# Side-chain edits to a minibinder against 3-isopropylmalate dehydratase

The binder covered a largely helical surface of bacterial 3-isopropylmalate dehydratase, where exposed leucines and methionines lay among charged and polar side chains. All structures and outcomes reported here are a structural model's predictions, plausible but never verified by measurement.

Target sequence: MNEYHKLCVRTMSRIISTDDIIPGRYKHMYTDTDELAKHVFENIFPGLADTFAPGDVICSTDTFGIGSSREQAVSSLISAGIHTVIAPRFGRIFFRNAWNLGLVAIEIARLPITEGDQISIDLDSGELRGDFGLTRFAPPPNRMLEMVKQGGLLAMISRQLASQSSLNEGGTPQ

Starting binder, 71 residues: MDDLDELFEFLREYGLLDDDFAKDLARRVAKLLGAEEAPELMEAVEKAKDPEEKFRVILEFVRRYRERRRQ

Each trial edited the parent sequence, meaning the best binder found up to that point, and was compared with it.

## Trial 1

Valine was put in place of Leu7 and lysine in place of Arg28. Leu7 had touched the target's Leu153 and Met156, while Arg28 had contacted its Glu71, Leu154 and Tyr30 backbone. The variant was predicted to bind better and became the parent sequence. In a shifted pose, Val7 met target Met147 and Met156, and Lys28 kept the salt bridge to Glu71. Smaller side chains may have let the helices settle differently, though neither edit was isolated.

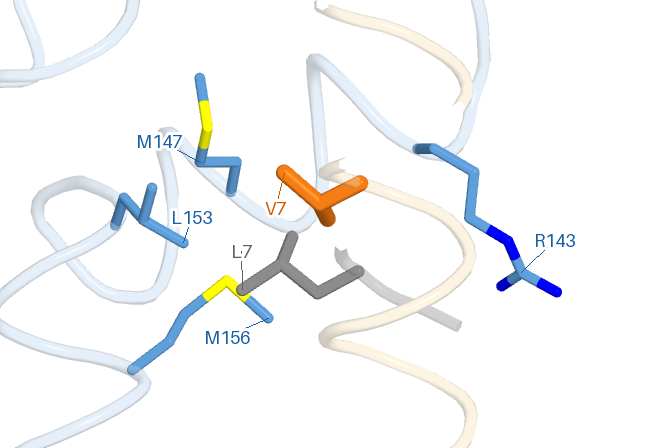
Valine in place of Leu7 near target Met147, Leu153 and Met156, with the old side chain gray, the new one orange and target residues blue. Each close-up shows one of several predicted models, with close polar atoms joined by dashes; only those that persist from model to model count as bonds in the text.

## Trial 2

Asparagine replaced Asp3, histidine Leu16, methionine Phe21 and alanine Leu33. In that order, the old residues had grazed the target's Met156 and rested against its Arg96, its Arg96 and Asn100, and its Leu161. The predicted interaction suffered, and the edits were dropped. No reliable pose emerged, so the contacts could not explain the loss.

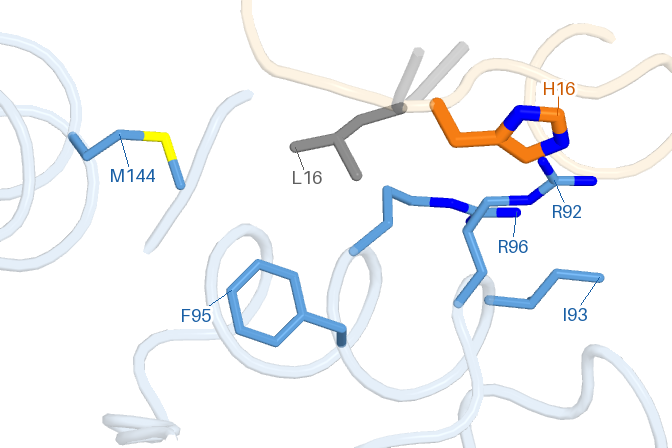
Histidine in place of Leu16, overlaid on the parent's pose near target Arg92, Phe95 and Arg96.

## Trial 3

Tyrosine was put in place of Leu11, a first-helix residue that had only brushed the target's Leu153. The change greatly helped predicted binding and was carried forward. Tyr11 lay against target Arg96, Trp99, Asn100 and Met144, hydrogen bonding to Asn100 and the Arg96 backbone. Its ring probably filled space that leucine had left empty, bringing a hydroxyl within reach of polar partners.

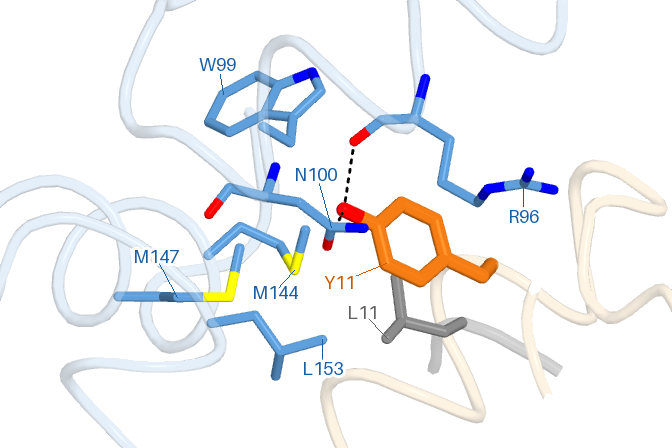
Tyrosine in place of Leu11 among target Arg96, Trp99, Asn100 and Met144.

## Trial 4

Asparagine replaced Leu16, a loop residue nestled against the target's Arg92, Phe95 and Arg96. Proline replaced Phe21, which had covered target Arg96, Asn100 and Leu153. Predicted affinity stood far below that of the parent sequence, which was retained. The variant had no dependable pose. It may have lacked nonpolar surface, and proline may have disturbed the second helix.

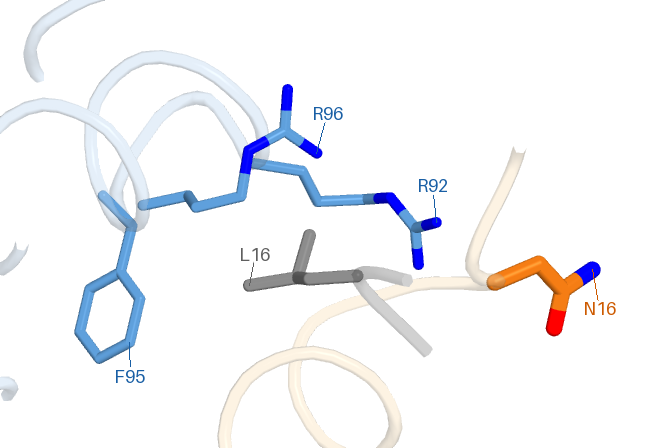
Asparagine in place of Leu16, overlaid on the parent's pose beside target Arg92, Phe95 and Arg96.

## Trial 5

Asparagine replaced Phe21, again removing the ring from target Arg96, Asn100 and Leu153, and arginine replaced Leu33, a neighbour of target Leu161. The variant was expected to bind much worse and was discarded. Asn21 hydrogen bonded to the target's Asn100 but no longer reached Leu153, while Arg33 still touched Leu161. Polar groups were probably poor substitutes beside these leucines.

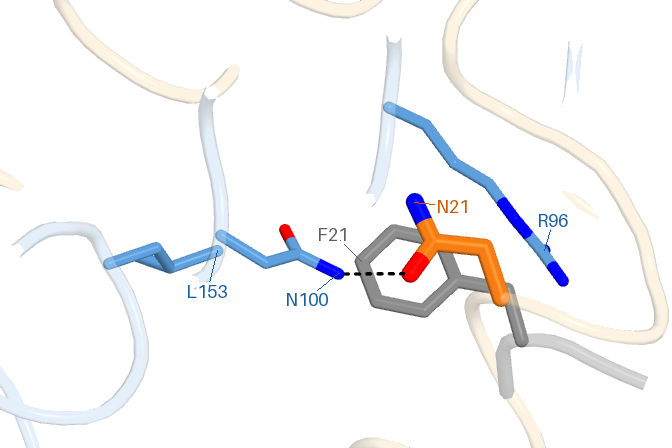
Asparagine in place of Phe21 near target Arg96, Asn100 and Leu153.

## Trial 6

Phenylalanine replaced Leu16 in the loop beside target Arg92, Phe95 and Arg96, and isoleucine replaced Leu32, which had met target Leu154, Ser158 and Leu161. Tryptophan replaced Tyr65 and serine Arg66, previously against the target's Leu161 and Gln160, respectively. The modelled interaction suffered badly, and nothing was kept. Phe16 traded target Arg92 for Trp99, Ile32 lost Leu154, Ser66 left Gln160 for Gln164, and Trp65 added Ser165. Several poorer fits may have accumulated.

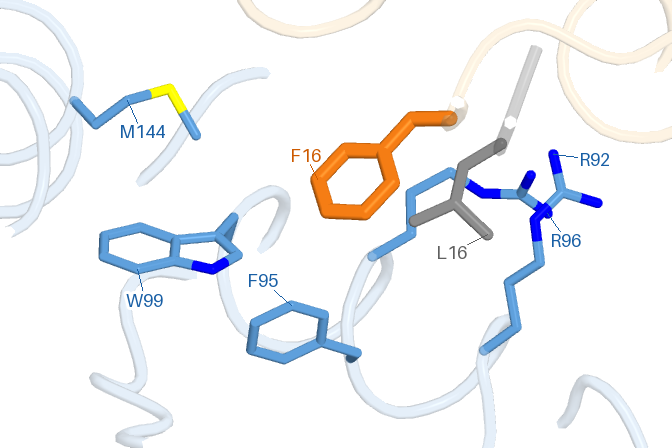
Phenylalanine in place of Leu16 near target Arg92, Phe95, Arg96 and Trp99.

## Trial 7

Serine replaced Asp3, which had formed a salt bridge with target Arg143 and a hydrogen bond with Gln160. Arginine replaced Tyr14, which had touched target Phe95 and bonded through its backbone to Arg92. The change was neutral for predicted binding and was not adopted. Ser3 kept the hydrogen bond without the salt bridge, and Arg14 kept only the Phe95 contact, suggesting that the lost interactions contributed little.

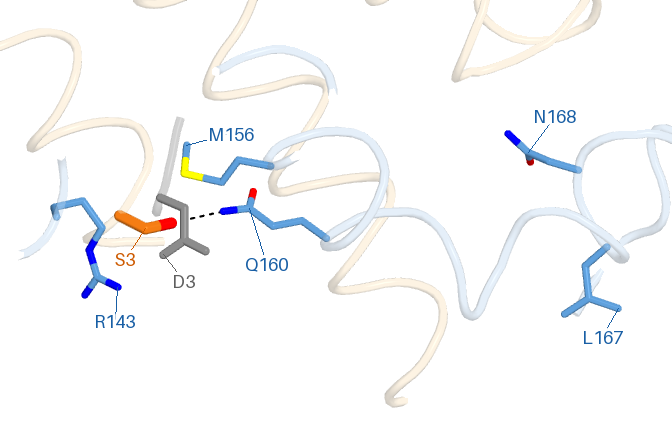
Serine in place of Asp3 near target Arg143, Met156 and Gln160.

## Trial 8

Leucine replaced both Phe10 and Asp18, and tyrosine both Gly15 and Arg66. Phe10 had touched the target's Phe95, Pro141 and Met144, and Arg66 its Gln160. In the loop, Gly15 had bonded through its backbone to target Arg92, and Asp18 had paired with Arg96. Computed affinity fell far below that of the parent sequence, which stayed. The binder took a different pose, with Leu10 retaining only Phe95, Tyr15 lacking a steady partner, and Leu18 and Tyr66 landing elsewhere. Losing the loop's polar anchors may have contributed.

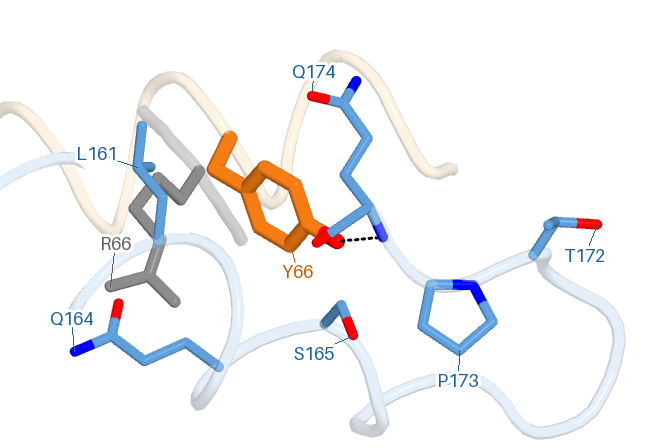
Tyrosine in place of Arg66, with the parent overlaid on the new pose near target Leu161, Gln164 and Ser165.

## Trial 9

Proline replaced Asp3, the partner of target Arg143, Met156 and Gln160, and arginine replaced Tyr14, beside target Arg92 and Phe95. Glutamate replaced Asp5 and histidine Phe61, neither of which had consistently touched the target. The variant was predicted to bind better and became the parent sequence. Pro3 touched only target Arg143, Glu5 and His61 stayed clear, and Arg14 kept tyrosine's contacts while adding a salt bridge to target Glu107. That bridge may have helped, as may proline near the helix start, but arginine had brought no evident gain in trial 7.

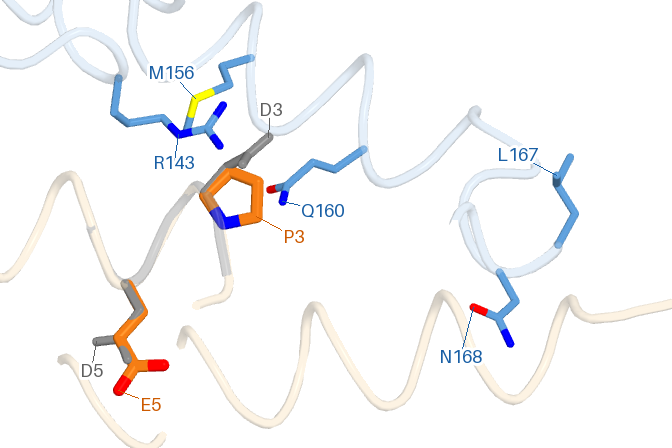
Proline in place of Asp3 and glutamate in place of Asp5, with target Arg143, Met156 and Gln160.

## Trial 10

Glutamate replaced Asp24, which had sat near the like charge of target Glu71. Methionine replaced Leu32, which had rested on target Leu154, Ile157, Ser158 and Leu161. The predicted interaction was essentially unaffected, leaving the parent sequence unchanged. Met32 reproduced leucine's contacts, as a flexible nonpolar chain can, while Glu24 made no lasting contact. Relieving the repulsion apparently mattered little.

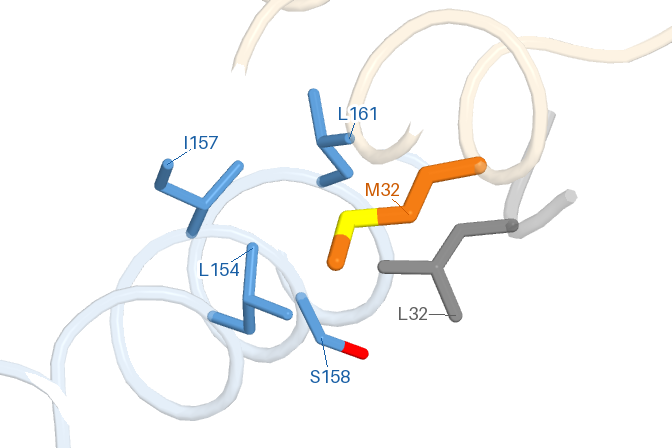
Methionine in place of Leu32 against target Leu154, Ile157, Ser158 and Leu161.

## Trial 11

Tyrosine replaced Phe10, which had faced target Phe95, Pro141 and Met144, and arginine replaced Lys28, the partner of target Glu71 and Leu154. Methionine again replaced Leu32 between target Leu154 and Leu161, and alanine replaced the non-contacting Arg70. The change was about neutral for modelled binding and was not kept. Tyr10, Arg28 and Met32 preserved their predecessors' contacts, probably because each conserved the relevant chemistry.

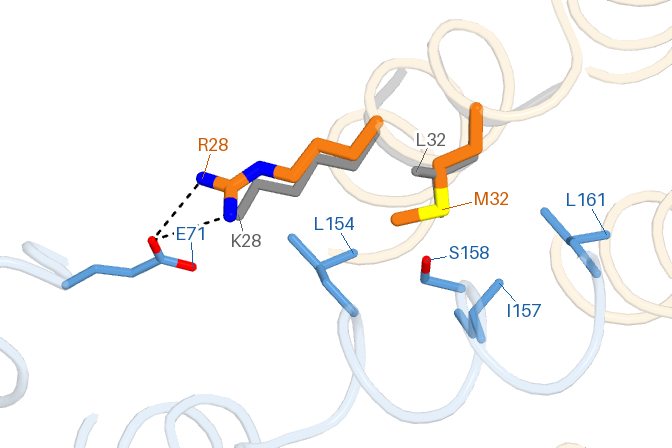
Methionine in place of Leu32 and arginine in place of Lys28 near target Glu71, Leu154 and Leu161.

## Trial 12

Phenylalanine replaced Leu16, against target Arg92, Phe95 and Arg96, and histidine replaced Lys28, which had paired with target Glu71. Predicted affinity stood below that of the parent sequence, and both edits were dropped. Phe16 kept leucine's contacts, whereas His28 touched target Leu154 but lost the salt bridge. Short and mostly uncharged, histidine seemed the likelier cause, although it was not tested alone.

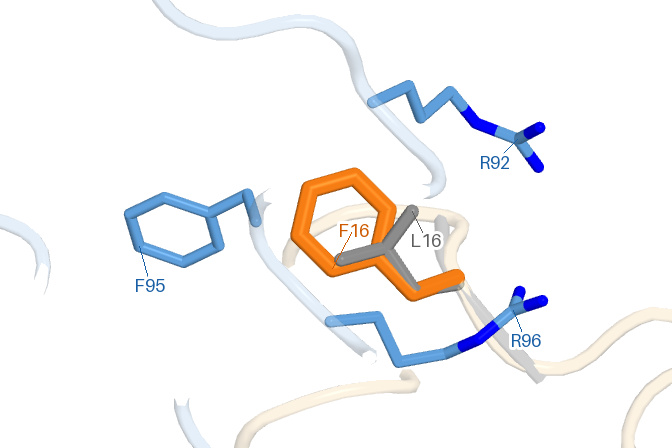
Phenylalanine in place of Leu16 beside target Arg92, Phe95 and Arg96.

## Trial 13

Aspartate replaced both Pro3 and Gly15, tyrosine Asp18 and tryptophan Leu25. The old residues had contacted the target's Arg143, Arg92, Arg96 and Leu153, respectively. The variant was predicted to bind far worse and was set aside. Asp3 regained its polar contacts, Asp15 kept the backbone bond, and Trp25 also reached target Asn100, Leu154 and Ile157. Tyr18, however, traded the Arg96 salt bridge for target Arg92 and Ile93. That loss, a strained loop or crowding by tryptophan may have outweighed the added contacts.

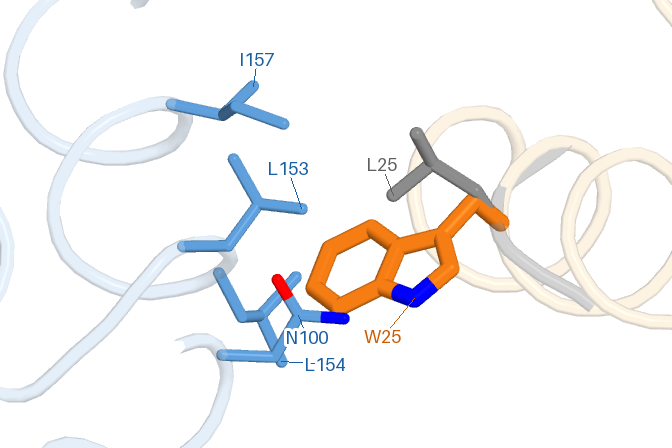
Tryptophan in place of Leu25 among target Asn100, Leu153, Leu154 and Ile157.

## Trial 14

Aspartate replaced Tyr11, which had been lodged against target Arg96, Asn100 and Met144, and alanine replaced Arg69, which had skimmed target Gln164. The computed interaction suffered severely, so the parent sequence remained. Ala69 still skimmed Gln164, but Asp11 made no stable contact. A short, charged side chain probably could neither fill the ring's site nor reach its hydrogen-bond partners.

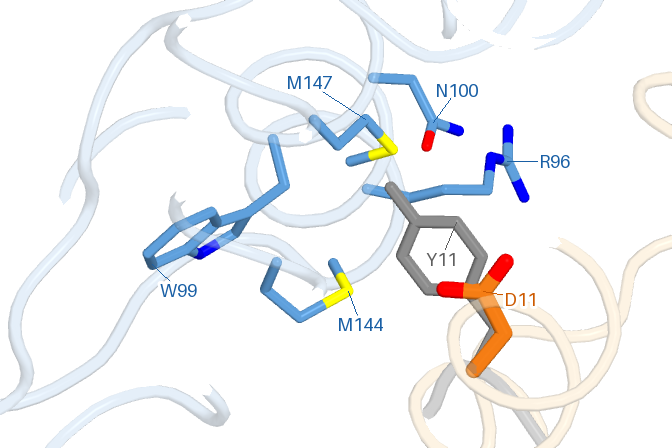
Aspartate in place of Tyr11 near target Arg96, Asn100 and Met144.

## Trial 15

Aspartate replaced Glu6, which had paired with target Arg143, and lysine replaced Tyr11 beside target Arg96, Asn100 and Met144. Methionine replaced Leu33 and glutamine Arg66, both previously against target Leu161, with Arg66 also bonded to the Gln160 backbone. The change greatly hurt predicted binding and was rejected. No trustworthy pose was obtained, but trials 3 and 14 made the missing tyrosine a likely contributor.

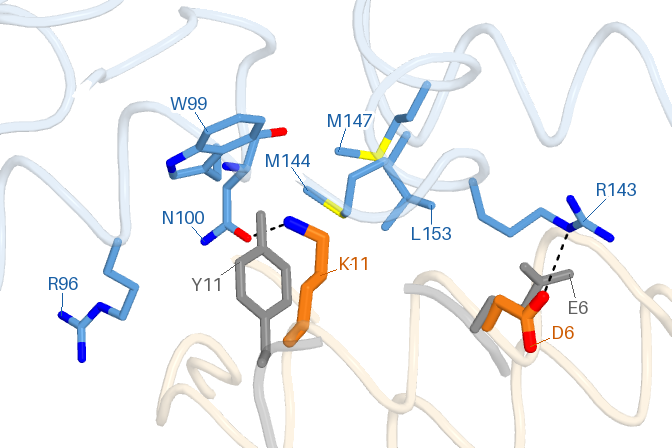
Lysine in place of Tyr11 and aspartate in place of Glu6 near target Arg96, Asn100 and Arg143.

## The resulting design

The best design came from trial 9 and combined Pro3, Glu5, Val7, Tyr11, Arg14, Lys28 and His61. It had a confidently modelled interface and was predicted to bind far better than the starting binder.

Final sequence: MDPLEEVFEFYRERGLLDDDFAKDLARKVAKLLGAEEAPELMEAVEKAKDPEEKFRVILEHVRRYRERRRQ

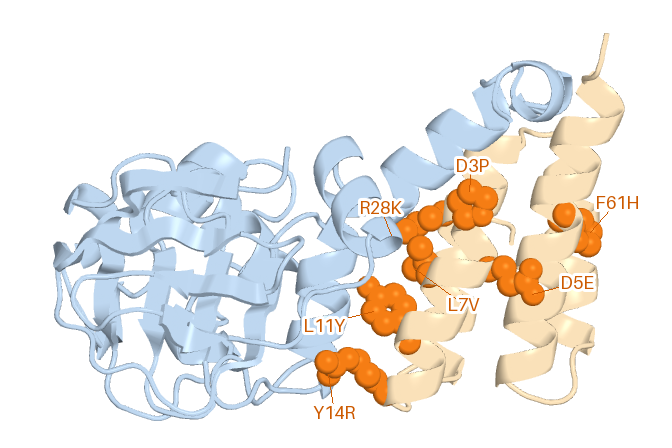
The whole final complex, with the target pale blue, the binder pale orange and side chains that differ from the start as orange spheres.

## What the predictions favored

Above all, the predictions favored tyrosine at binder position 11, with its ring against target Arg96 and Met144 and a hydrogen bond to Asn100. This was the only edit tested alone, so the other preferences were less certain.

Nonpolar side chains carried much of the remaining interface: valine at binder position 7, aromatic rings at 10 and 21, leucine at 16, 25 and 33, and leucine or methionine at 32. Around them, the favored designs had Gly15 in the loop, Asp18 facing target Arg96, lysine or arginine at 28 facing target Glu71, and Arg66 beside target Gln160. Arg14 could reach target Glu107, while binder positions 3 and 24 appeared tolerant.

The predictions argued against charge at binder position 11, polar replacements at 16 or 21, proline at 21, and giving up the salt bridges at 18 and 28. Added bulk did not assure better predicted binding, even where it touched more of the target.